A binder for this site has to cover exposed hydrophobic side chains while accommodating the polar and positively charged groups among them. The target is a STAS-like domain-containing protein from Bacillaceae, the site is mostly helical, and the binder is a 71-residue minibinder. Both the structures and the binding changes are computed predictions, not measurements.

Target: MNINVFDIIGRSALSMSKGNDLYEVIIRHIKKGEKITLNFENVEMFASLFFNTSIGRLLKDYKPEELSEKVRFENLTPVGKDLLRRSIRNSAEYFSNESVRTAIDKVVPEIEGKDR

Starting binder: SVYEEAMDKWNKLSFLYIDNREKFEKKGYDKELERLDKKVAKLDESSDEKKIKDFIKDVEKFFKELDKALQ

Here is the predicted structure of the unmutated complex.
């Protein structure tokens, strides 16, 4: 299932409120056993709180491998990819997840031209 | 490192806030949270150590306020 993130939150992913809106959409589909693709086309600005609320929060309840099978990301800007990877790494570290590198690589493939 | 400590403490605060968002926003804590989010966006491993430690102090103070508000 393809979800247009712009239609949910608009151009700027800068707030916890927008992060929560996206999180609730994701959870609704995952609980139904659905696989989703989050299309970030036209979403241009990002903050760490947005990804912590929408995606990092998921690692409280889902192992990285489960999340990577259920949620995919398309059309993130380089900044968006970087912030998403940081959110996942920090969330996995917060929950003492020993597969931190695996979580980052499975959810967000290595960002082009970016050092780890 | 001091930077890793800062990120760890920021993330713990962030998840505490997320779990209690409605309560904290009713008390107006969203402004301080947003302020700290902007500060952390400007930090990295090469940032001045005193600047990072000042951020840690801000996070610890805010964490105590949030923790107290939950009691």

Each trial mutates the binder and is compared with the parent sequence, the best design so far.

## Trial 1

What does S14G/D37Y do? It causes a large predicted loss, and the parent sequence stays. Binder S14, in helix 1, grazes target L49 and N52, while D37, in helix 2, rests against L49. The mutant cannot be placed reliably on the target. Glycine may weaken the helix or tyrosine may crowd the interface, but their effects cannot be separated.

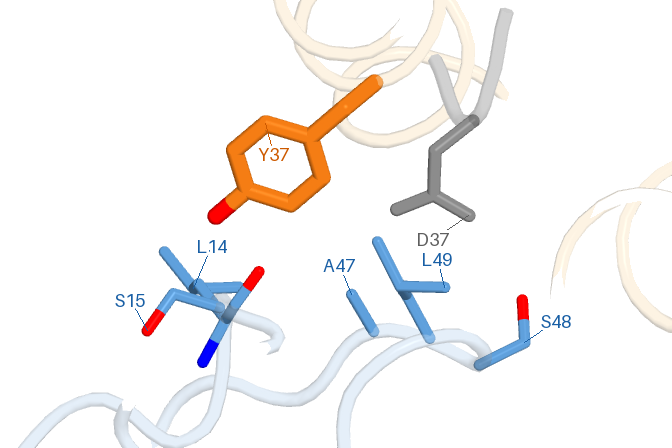
D37Y beside target L14, S15, A47, S48 and L49, with the old side chain gray, the new one orange and target residues blue. These views use one predicted model apiece and draw its polar contacts as dashes; the text follows the consensus of the predictions, so the two can differ.

## Trial 2

How does L16Y/D37N fare? Predicted binding is greatly improved, and both mutations are carried forward. In helix 1, Y16 reaches target Y94, whereas leucine had no lasting contact. N37 stays against target L49 and hydrogen-bonds to the target's L14 backbone, plausibly helped by an amide that donates where aspartate cannot. Binder N11 and R21 also gain hydrogen bonds to target N90 and N20, respectively. Either mutation could be responsible.

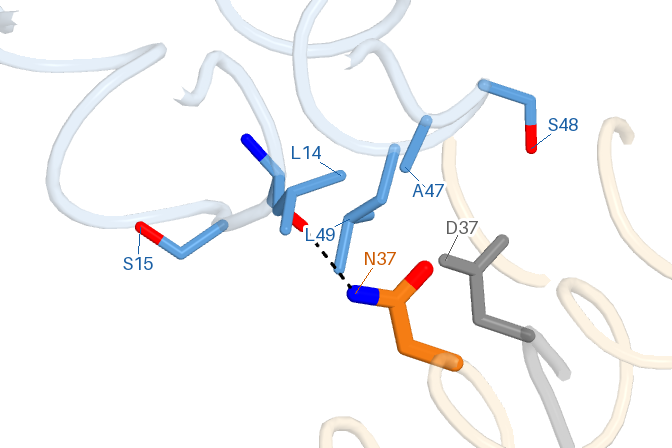
D37N with target L14, S15, A47, S48 and L49.

## Trial 3

What follows from N37I? A large predicted loss, so asparagine stays. Isoleucine still touches target L49 but cannot make the hydrogen bond to the target's L14 backbone, and binder R21 loses target N20. Hydrophobic contact alone appears insufficient here.

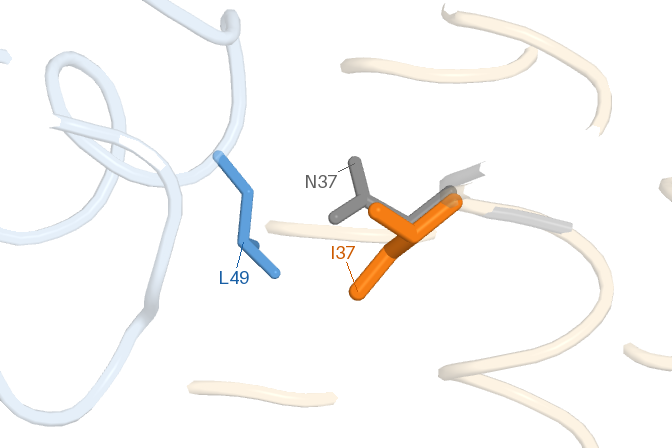
N37I near target L49, with the old binder laid onto the new pose.

## Trial 4

How does D8Q/N37W compare? Predicted binding is sharply reduced, and neither mutation is kept. Q8, in helix 1, gives up aspartate's hydrogen bond to target N90. W37 retains a bond to the target's L14 backbone and lies against L14, S15 and L49, but binder N11 loses target N90 and Y16 loses Y94. The bulky ring may shift the binder, though D8Q could equally be to blame.

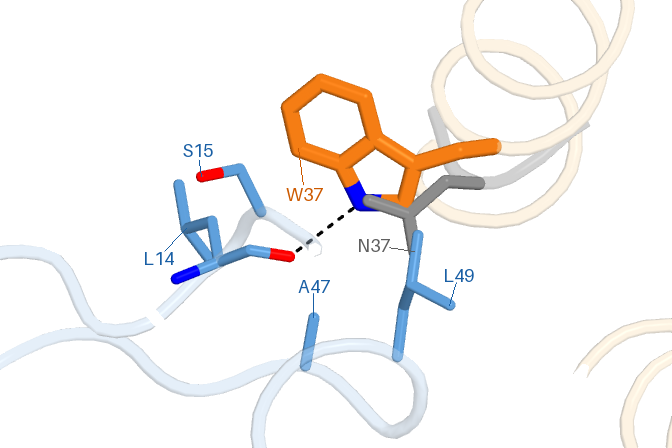
N37W among target L14, S15, A47 and L49.

## Trial 5

What happens with F15Q/D19W in helix 1? The predicted loss is large, and both are dropped. In the parent sequence, F15 nestles among target N52, G56, N90, S91 and Y94, and D19 forms a salt bridge with target K60. The mutant has no dependable modelled placement. Removing the ring, the charge or both may undo the fit.

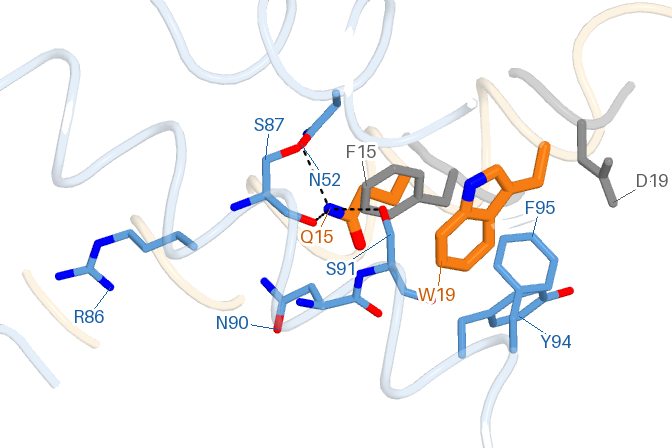
F15Q/D19W with target N52, R86, S87, N90, S91, Y94 and F95.

## Trial 6

What is the effect of E4D? It brings a predicted gain and joins the parent sequence. Both acids at this helix 1 position form a salt bridge with target R86. With aspartate, binder loop residue E45 also pairs with R86, while R21 loses some contact with target N20. The shorter side chain may let two carboxylates share the arginine.

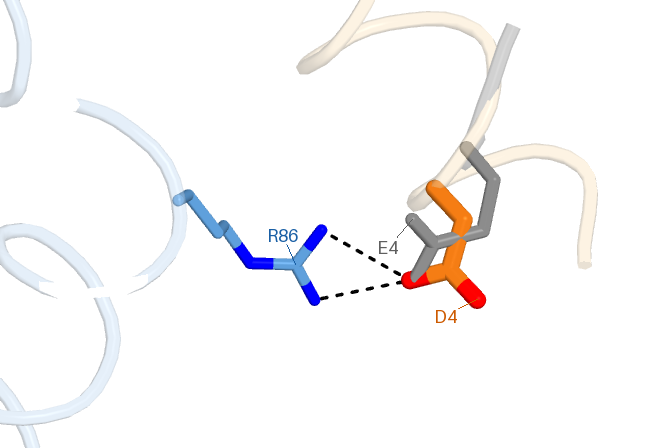
E4D beside target R86.

## Trial 7

Where does I18V/E34I lead? To a large predicted loss, leaving the parent sequence in place. I18, in helix 1, touches target N52, T53 and R57, but the smaller valine reaches only R57. In helix 2, E34 brushes target M16 and L49, while I34 makes no stable contact. Poorer filling at position 18 is a plausible cause, though it is not tested alone.

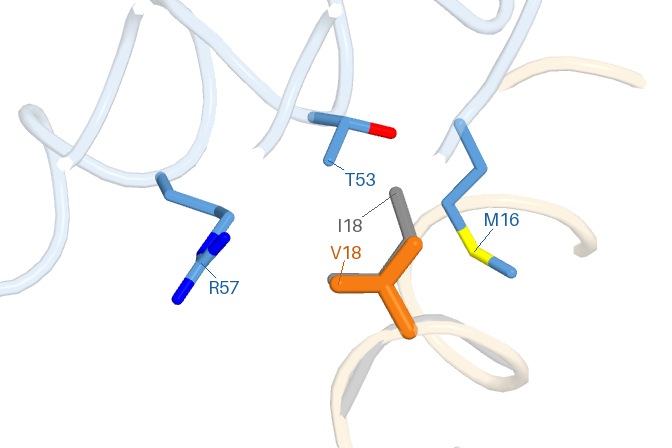
I18V near target M16, T53 and R57, with the old binder laid onto the new pose.

## Trial 8

What comes of S14F/E25L in helix 1? Predicted binding is greatly reduced, so neither is retained. Phenylalanine trades serine's hydrogen bond to target N52 for packing against L49, N52 and T53. Binder Y17 loses target M16, and I18 loses N52 and T53, suggesting that the ring displaces its neighbours. L25 also loses glutamate's marginal contact with target M16.

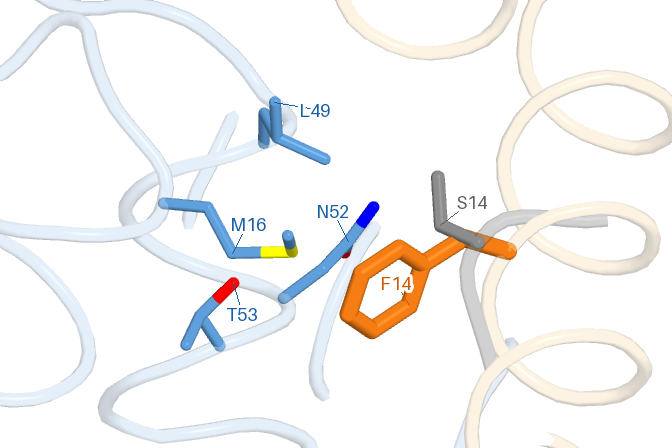
S14F with target M16, L49, N52 and T53.

## Trial 9

How about S14L/E45Y? This pair gives a large predicted loss and is discarded. Binder L14 presses against target S48, L49 and N52 without serine's hydrogen bond, and Y45 replaces the salt bridge to target R86 with a hydrogen bond. Binder W10 loses its bond to target S48, and L33 loses M16. Crowding and the missing charge may both contribute.

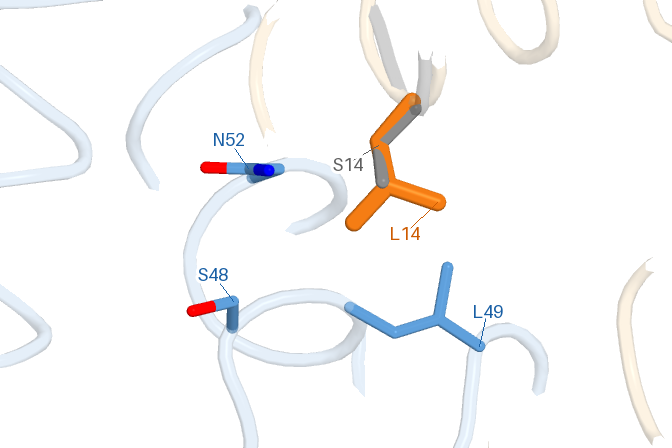
S14L near target S48, L49 and N52, with the old binder laid onto the new pose.

## Trial 10

What does L33M/E34K do in helix 2? Predicted binding is essentially unchanged, and the parent sequence stands. M33 keeps leucine's contact with target L49 but not M16, while K34 loses glutamate's faint contacts with both. This edge seems to tolerate some variation.

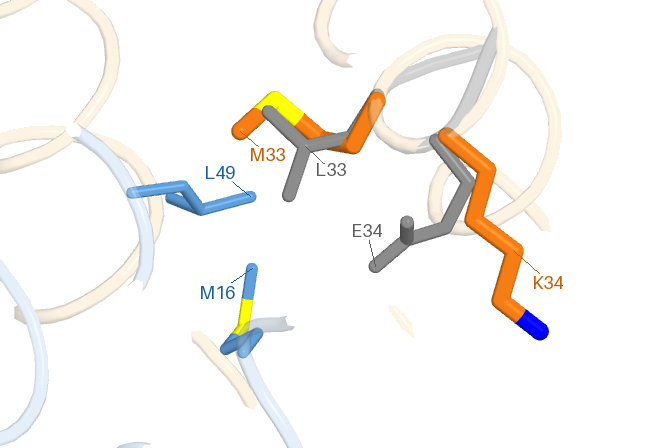
L33M/E34K beside target M16 and L49.

## Trial 11

How does K12R fare? There is no clear predicted change, so lysine remains. Both side chains only skim target Y94 from helix 1, and exchanging one positive group for another probably matters little at so peripheral a position.

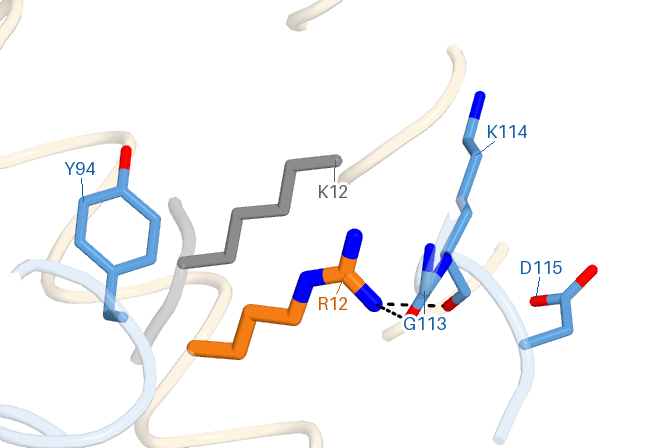
K12R with target Y94, G113, K114 and D115.

## Trial 12

What results from W10F/K38L? Predicted binding is improved, and both enter the parent sequence. In helix 1, F10 gives up tryptophan's hydrogen bond to target S48 and sits against S48 and L49. Position 38, in helix 2, has no persistent target contact before or after. Binder D8 gains a salt bridge with target R89, and E34 gains contact with target S15 and a hydrogen bond to the M16 backbone. The smaller ring may allow closer seating, but an indirect effect of L38 is also possible.

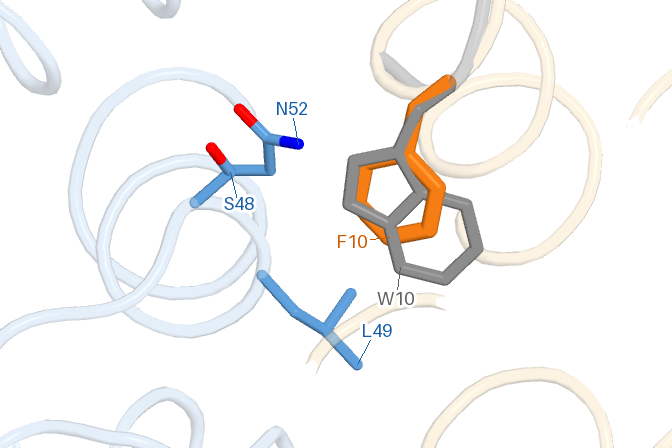
W10F beside target S48, L49 and N52.

## Trial 13

What does R21Q do in helix 1? Predicted binding stays about level, and the mutation is not adopted. Arginine hydrogen-bonds to target N20 but lies near the like charge of target R57, whereas glutamine merely grazes target M16. Losing the bond may offset relieving the repulsion. New contacts from binder F15, D19 and F63 to target F95, R101 and V108, respectively, bring no net benefit.

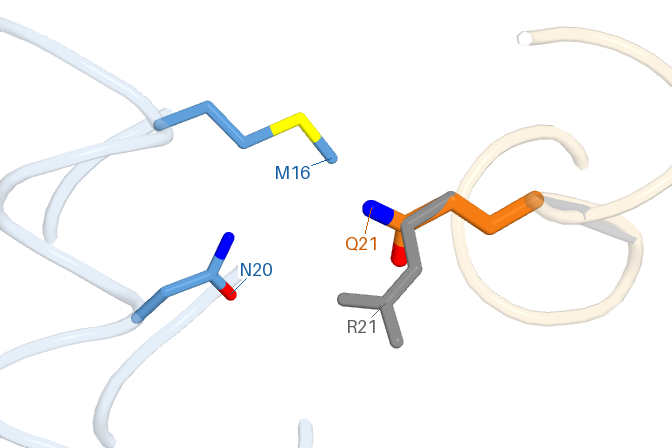
R21Q near target M16 and N20, with the old binder laid onto the new pose.

## Trial 14

What happens with S14V? The result is a predicted loss, so serine stays. Valine touches target L49 and N52 but lacks the hydroxyl that bonds to N52. Although binder N11 gains packing against N52, F10 loses target L49, I18 loses N52 and E34 loses S15. This lone mutation supports the inference that position 14 suits a small polar side chain.

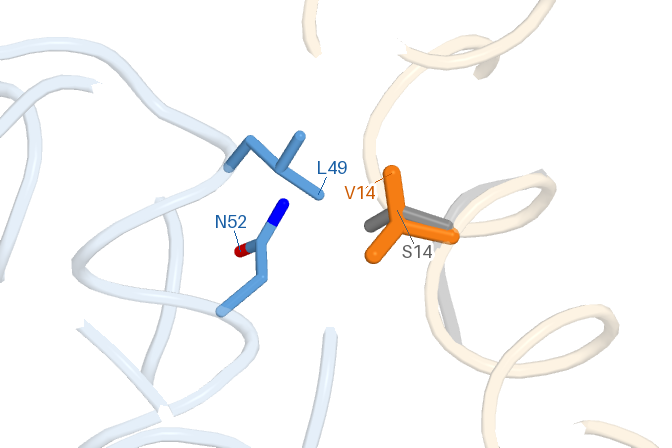
S14V beside target L49 and N52.

## Trial 15

How does F24L compare? Predicted binding is much the same, and F24 is retained. Neither side chain at this helix 1 position engages the target consistently, which probably explains the tolerance.

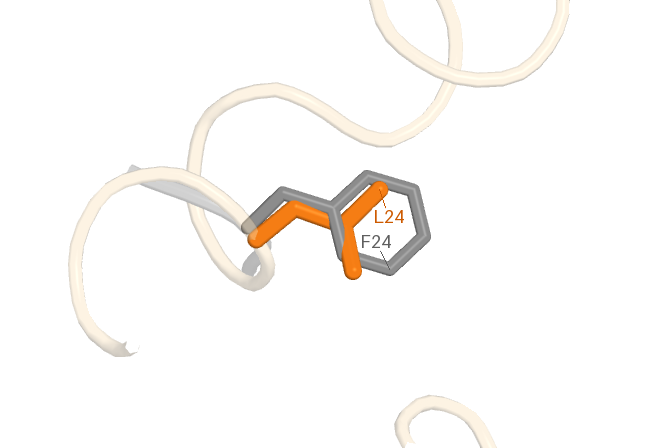
F24L, with no target residue close enough to be drawn.

## Trial 16

What follows from M7V/R21Q? Little changes in predicted binding, and the parent sequence is kept. V7, in helix 1, lies against target R86 as methionine does, while Q21 again loses both the bond to target N20 and the proximity to R57. Binder D8 loses its salt bridge with target R89, but N11 gains packing against target N52, and F15 and D19 reach F95. These shifts may cancel.

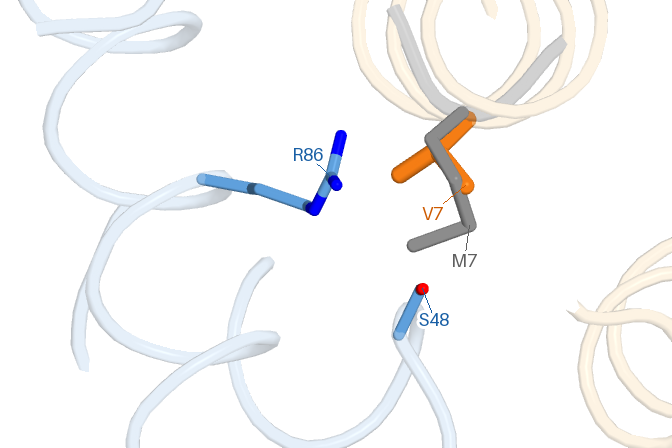
M7V near target S48 and R86, with the old binder laid onto the new pose.

## What the target wants

The best design comes from trial 12 and carries E4D/W10F/L16Y/D37N/K38L. Its interface is modelled with confidence, and predicted binding is greatly improved over the start.

Final binder: SVYDEAMDKFNKLSFYYIDNREKFEKKGYDKELERLNLKVAKLDESSDEKKIKDFIKDVEKFFKELDKALQ

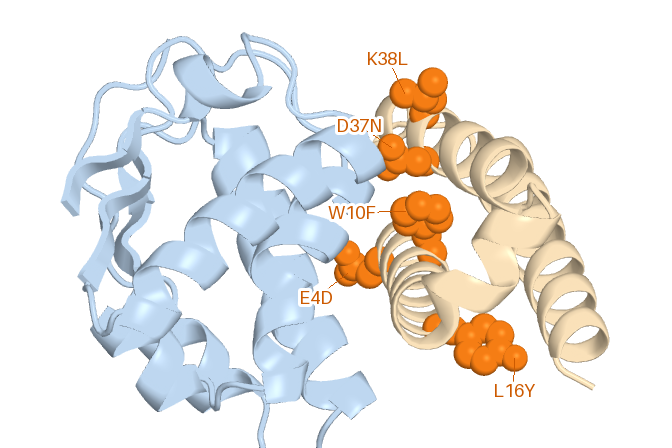
The final complex, with the target pale blue, the binder pale orange and side chains that differ from the start as orange spheres.

The predictions favor a helix 1 that combines fitted hydrophobic groups with complementary charges. Aromatic F10 covers target S48 and L49, F15 and Y16 meet target Y94, and I18 fills the space by target N52, T53 and R57. Acidic D4, D8 and D19 pair with target R86, R89 and K60, respectively. Many of these preferences rest on paired mutations, so their individual weights are uncertain.

Single mutations give firmer support to the short acid at position 4 and to two small polar residues: S14, bonding to target N52, and N37, bonding to the target's backbone beside L49. Binder positions 7, 12, 21, 24, 33 and 34 tolerate at least one substitution. The predictions argue against hydrophobic replacements at 14 and 37 and, less directly, against shrinking I18 or removing the F15 ring and the acids facing the target's positive charges.